An arginine, long and positively charged, stood at the edge of a largely hydrophobic site on the target, small ribosomal subunit protein uS5 from Pseudomonadota.

Target sequence: MNQTANKNQDDPSYELLSELVSLRRTAKVVRGGRIFRFSATVVVGDGEGQVGIGIAHGMEVSVAYQKAQKQARQDMTSIHITDDKTVQHTMTTKYGATKVLIRPAPKGTGIIAGGAMRQVFKVAGVENVLGKILGSSTAQNVAYATIKSLREMFVPAAVAKKRGVQLVAETRD

The starting design was a helical minibinder of 78 residues: DEEKEKVKKLRKVNKLFIDYLYRAVADGKDVDEIIDLIEDMIDQAKAKMEKYKDNKDMYKVLKIYIKILEKLLKELKQ

Backbone model:
């Protein structure tokens, strides 16, 4: 019962990958002047198809980060990653003024994407992928657009189920 | 040991913040905003270091973190 060396196995945040996408100082006007608050945007994932994103504020950088990470853990959902550790198909996705293009890539390509797209792919466990940011881009919106794109890709089990054939790995419901 | 895990976690978070700052500089973000952010981070770390002055390991981790931040700040102000 008393296994201090492995206490992290009982913690839902254990061994999550985390990336800080954005960290900003914001001013709040109060009587007598200004105070500063901090806004953090964080992506988390297990490196194996679970990915989430969170945004939070705090009076200190570490507080904003911790809150954002907690929200990202609560946001985690599964995405589909192929056997080659890439995405299922090419997709263009909008989030606000931001548009992202994601394309599959063969094994060995690595992550060829800039900015927050790379951070999302890294925590999600996408190892071979081409990503391009189209149009206006804040790091926050790029991260949201990328996660939205990954979550909206067709899952072969869902397609096969609709047609009534082949895939035996549809299990979950 | 719980104390060792807290030190490890702090070092990990500090590294994540430092990595973010280097990426922000490399990406050409507003240098004045990065300088302001680093100055606030140093102040917050110094306050935390005073809170942990009786915890030798946490104090040392924060001291190293502050030195790294101060070095980056000096480079940006040149």

All structures and effects described here came from computation, with no experimental measurement. The binder's first helix lay against target residues that included Leu20, Leu23 and Tyr65, while its second reached Phe38, Val61 and that arginine, Arg25. Each mutant was made from, and compared with, the best design so far, called the template.

The first mutation, L37F, enlarged a second-helix leucine that touched the target's Leu23 and Phe38. The mutant ranked far lower. The phenylalanine kept both partners and added Arg24 and Arg25, so lost contacts were not the explanation; perhaps the rigid ring fitted poorly.

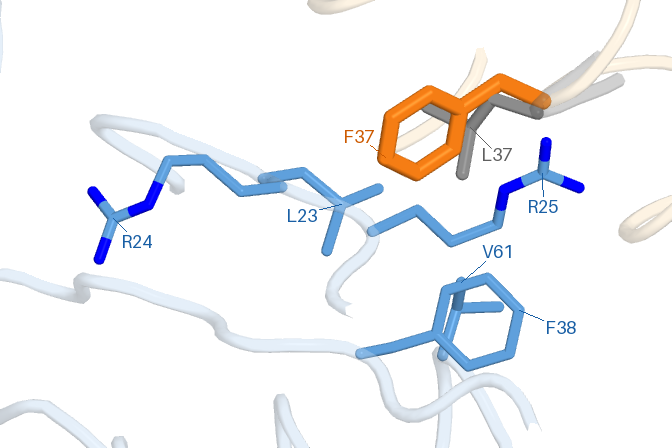
L37F near target Leu23, Arg25 and Phe38, with the old side chain gray, the new one orange and target residues blue. The close-ups each come from a single predicted structure, whose polar contacts are dashed; a bond that most other predictions lack is treated as absent in the text.

R23V replaced a first-helix arginine that hydrogen-bonded to the backbone of target Leu20. This was predicted to diminish binding greatly. Valine made no lasting contact and the binder shifted, possibly because a short, β-branched side chain suited this helical position badly.

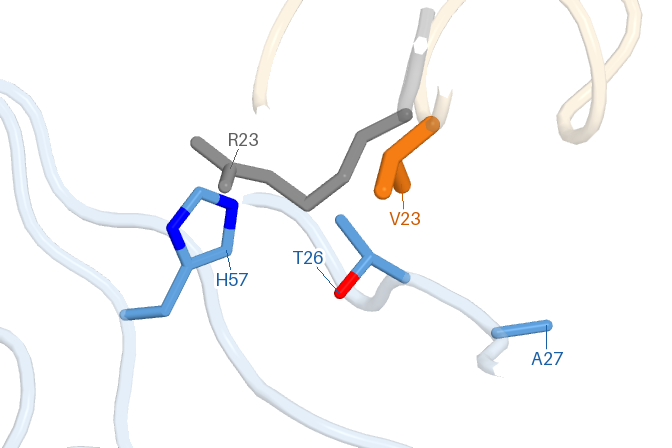
R23V, with the template overlaid on the mutant's pose, near target Thr26, Ala27 and His57.

In the second helix, D40S removed an aspartate that formed a salt bridge with target Arg25 and lay against Phe38. The mutant ranked higher and became the template. Serine hydrogen-bonded to Arg25 and still touched Phe38, while binder Asp36 gained a backbone hydrogen bond to Arg25 and binder Gln44 reached Phe38. Shedding a charge beside an aromatic ring may have let the helix settle better.

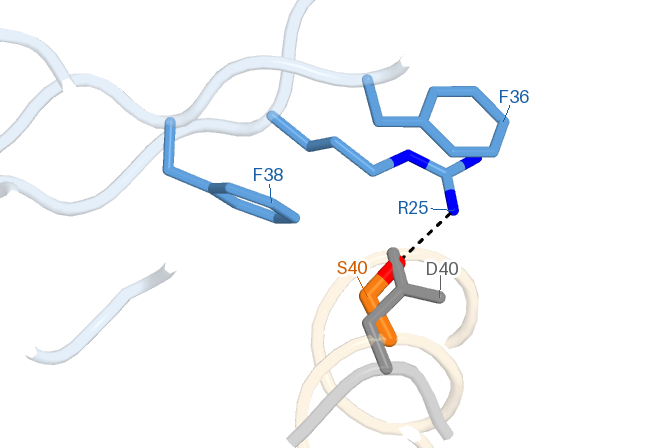
D40S beside target Arg25, Phe36 and Phe38.

E5K reversed the charge of a first-helix residue with no regular partner on the target. It was predicted to be harmless but was not kept. The lysine also lay outside the interface.

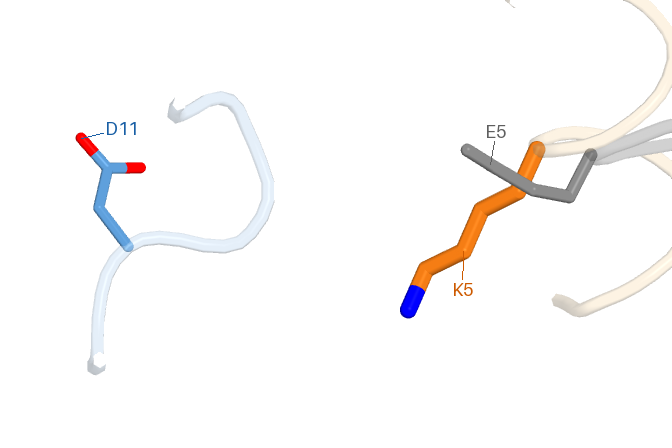
E5K with target Asp11.

Y20F took the hydroxyl from a first-helix tyrosine that rested on target Leu20, Ser22 and Leu23 and hydrogen-bonded to the Leu23 backbone. The mutant ranked far worse and could not be placed reliably on the target. Since the ring remained, the hydrogen bond probably served as an anchor.

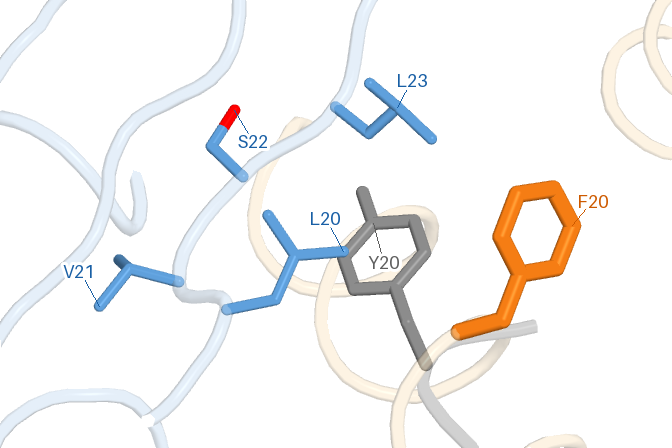
Y20F, overlaid on the template's pose, beside target Leu20 through Leu23.

L16F, F17N and R23I altered the first helix together. Leu16 had touched target Leu20 and Tyr65; Phe17 had nestled among those residues, Leu23, Val61 and Ser62; and Arg23 had bonded to the Leu20 backbone. Predicted binding was much weaker, and no dependable pose emerged. Putting polar asparagine in a hydrophobic hollow was a plausible cause, though it was not tested alone.

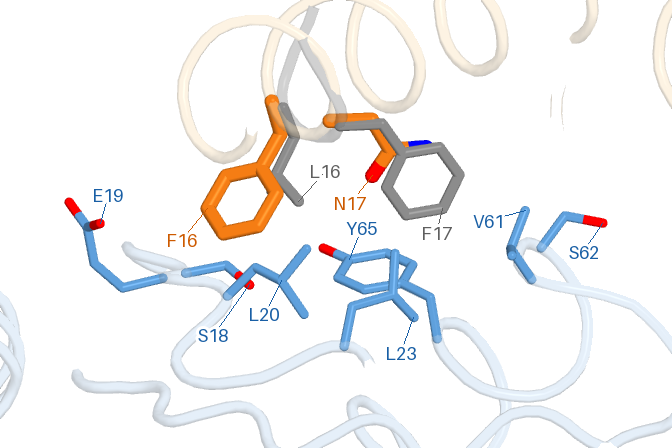
F17N and L16F, overlaid on the template's pose, near target Leu20, Val61 and Tyr65.

Another mutant combined E5K, L16V and the third-helix mutation D57K. Of the old residues, only Leu16 contacted the target, at Leu20 and Tyr65. The combination was predicted to boost binding, and all three mutations entered the template. Valine kept both partners and neither lysine engaged the target, so the contacts did not explain the gain. E5K alone had been neutral, but the other two were never separated.

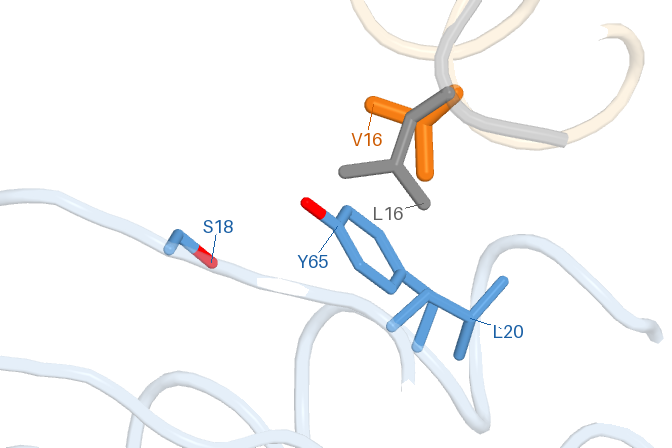
L16V beside target Ser18, Leu20 and Tyr65.

V61A trimmed the binder's own Val61, a third-helix residue away from the interface. The rank was essentially unchanged, and the template stood. Alanine was likewise out of the target's reach.

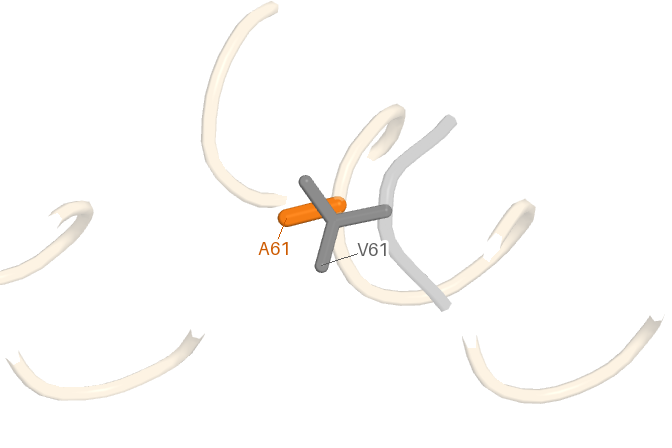
V61A, with no target residue near enough to draw.

R23K exchanged the arginine bonded to the target's Leu20 backbone for another long, basic residue. It was predicted to be harmless, although arginine was retained. Lysine held no persistent contact, so the hydrogen bond appeared dispensable. Valine's earlier penalty more likely reflected its shape or lack of charge.

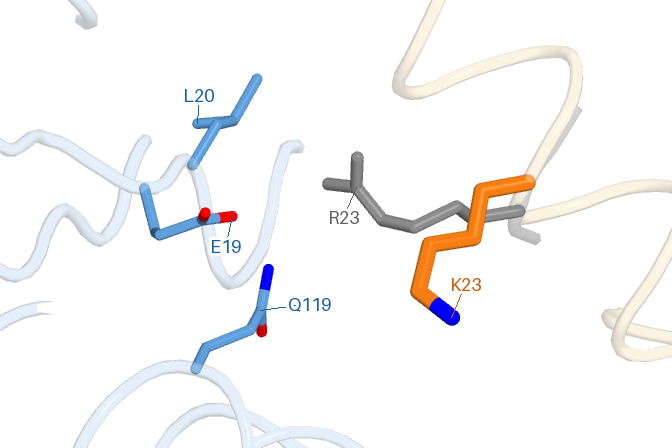
R23K near target Glu19, Leu20 and Gln119.

V16T, Y20F and Q44E came together. Val16 had touched target Leu20 and Tyr65, and Tyr20 had bonded to the Leu23 backbone. Gln44, in the second helix, had met target Phe38 and Glu60 and bonded to the Val61 backbone. This mutant ranked far lower. It moved to a different target surface, around His89, Met91 and Phe154. Judging from Y20F alone, the missing hydroxyl could have sufficed to dislodge it.

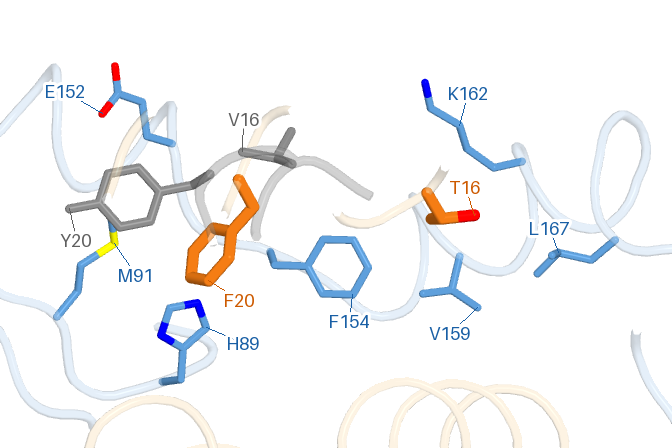
Y20F and V16T, with the template overlaid on the mutant's pose, near target His89, Met91, Phe154 and Lys162.

Y20N, E33P and Q44R replaced the residues bonded to the target backbone at Leu23 and Val61, plus a noncontacting second-helix glutamate. The set was predicted to be very harmful, leaving no trustworthy arrangement of the complex. Asparagine probably lacked tyrosine's reach, and proline can disrupt a helix, but the blame could not be apportioned.

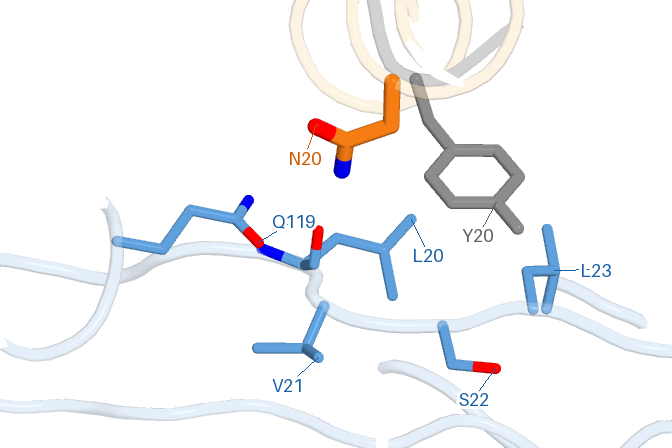
Y20N, overlaid on the template's pose, near target Leu20 through Leu23 and Gln119.

V16I, D36A and L37M changed the valine beside target Leu20 and Tyr65, the aspartate salt-bridged to target Arg25, and the leucine against target Leu23 and Phe38. The mutant ranked much worse. In its shifted pose, isoleucine kept valine's partners, alanine only grazed Arg25, and methionine traded Phe38 for Arg24. The second-helix losses seemed the likeliest cause.

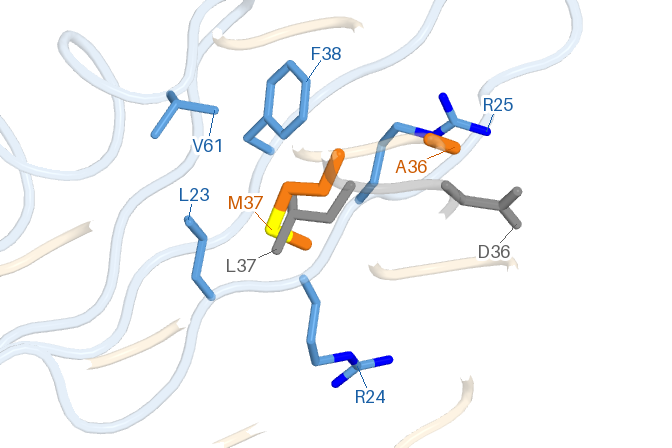
L37M and D36A beside target Leu23, Arg24, Arg25 and Phe38.

V13Q, Y20R and L37M replaced residues that touched, respectively, the target's Tyr65, its strand from Leu20 to Leu23, and its Leu23 and Phe38. Binding was predicted to diminish sharply, and the binder's position became uncertain. Polar and charged side chains may have suited this hydrophobic surface poorly, though no mutation was isolated.

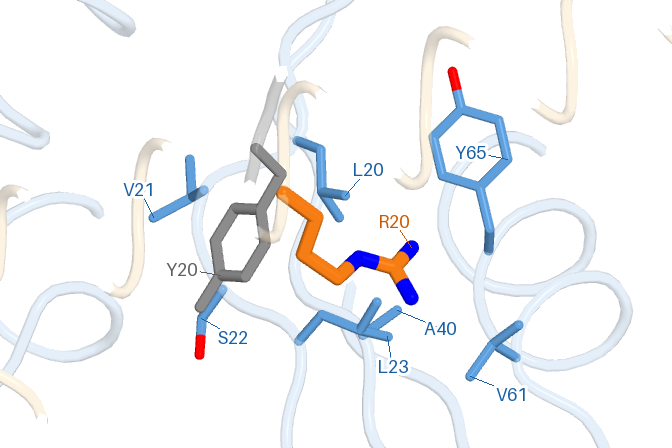
Y20R, overlaid on the template's pose, near target Leu20, Leu23, Val61 and Tyr65.

K15Q, at a noncontacting first-helix position, accompanied V16T and Q44E. The valine had touched target Leu20 and Tyr65, and the glutamine Phe38, Glu60 and Val61. The mutant ranked lower. Threonine kept valine's contacts, but binder Phe17 lost target Leu23. Glu44 added hydrogen bonds to target Ser62, yet left Phe38 and sat close to Glu60, where repulsion between like charges may have outweighed the new bonds.

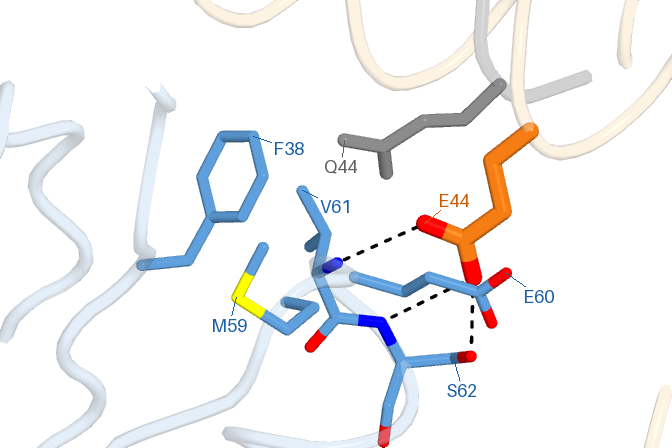
Q44E beside target Phe38, Glu60, Val61 and Ser62.

S40W put tryptophan in place of the serine that bonded to target Arg25 and touched Phe38. The two designs ranked about equally, and serine stayed. The indole spread over target Arg25, Phe36 and Phe38, perhaps offsetting the lost hydrogen bond and the loss of binder Asp36's packing against Arg25.

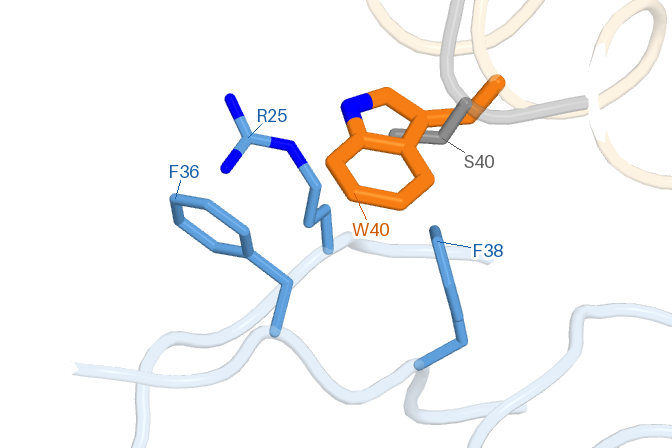
S40W beside target Arg25, Phe36 and Phe38.

V16A shortened the valine lying against target Leu20 and Tyr65. Predicted binding hardly changed, and valine was kept. Alanine reached only Tyr65, suggesting that contact with Leu20 from this position mattered little.

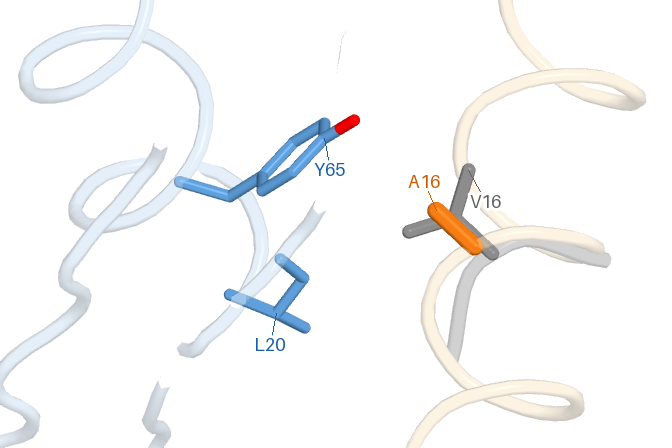
V16A beside target Leu20 and Tyr65.

F17Y, Y20I and D36S altered the ring seated among target Leu20, Val61 and Tyr65, the tyrosine bonded to target Leu23, and the aspartate paired with target Arg25. The mutant ranked far worse, with no reliable placement. Isoleucine's inability to replace the tyrosine hydrogen bond was one likely reason, although the other mutations may have contributed.

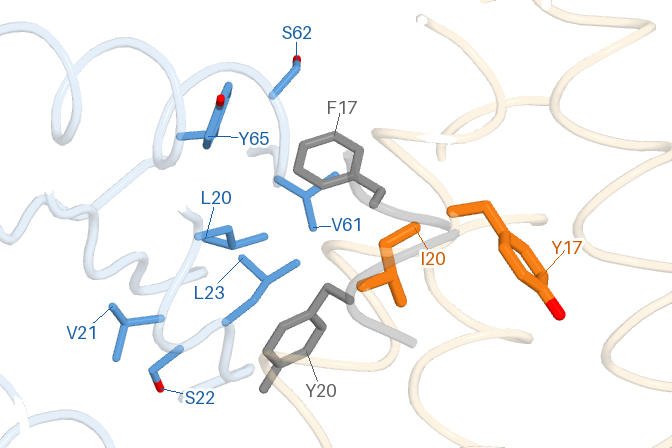
F17Y and Y20I, overlaid on the template's pose, near target Leu20, Leu23, Val61 and Tyr65.

V16L, R23K and L37F revisited residues that met, respectively, the target's Leu20 and Tyr65, its Leu20 backbone, and its Leu23 and Phe38. This mutant was predicted to bind much more weakly. Leucine added target Ser18, lysine found no stable partner, and binder Phe17 lost target Leu23. Phe37 again reached target Arg24 and Arg25 and was the main suspect, since L37F alone had ranked far lower.

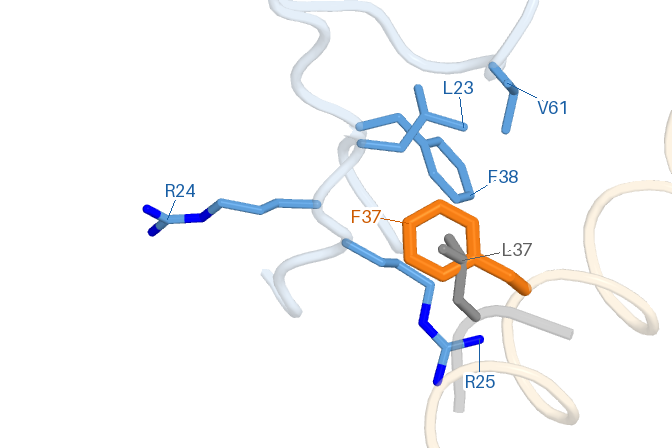
L37F among target Leu23, Arg24, Arg25 and Phe38.

The best design overall carried E5K, L16V, D40S and D57K. It ranked higher than the starting design, and its interface was predicted with confidence.

Final sequence: DEEKKKVKKLRKVNKVFIDYLYRAVADGKDVDEIIDLIESMIDQAKAKMEKYKDNKKMYKVLKIYIKILEKLLKELKQ

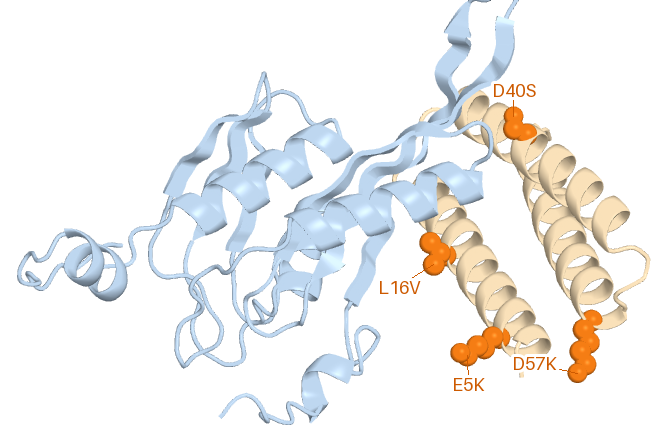
The final complex, with the target pale blue, the binder pale orange and the side chains that differ from the start as orange spheres.

The predictions favored a binder that paired hydrophobic packing with well-placed hydrogen bonds. The clearest requirement was tyrosine at binder position 20, its hydroxyl reaching the backbone of target Leu23; every mutant lacking it ranked far lower. Position 37 favored leucine over phenylalanine against target Leu23 and Phe38. Binder Phe17, Val13 and the untested Met41 covered the patch around target Val61 and Tyr65, while Asp36 paired with target Arg25 and neutral Gln44 sat beside target Glu60. Support for keeping residues 13, 17, 36 and 44 came only from their contacts and from combined mutations.

Other binder positions allowed more choice. Position 40 did better with uncharged serine than with aspartate and also accepted tryptophan, position 16 needed no more than alanine or valine, and position 23 took either long, basic side chain. The models argued against removing the Tyr20 hydroxyl or placing phenylalanine at 37 or valine at 23, and, less certainly, against polar substitutions at 17 or a negative charge beside the target's Glu60.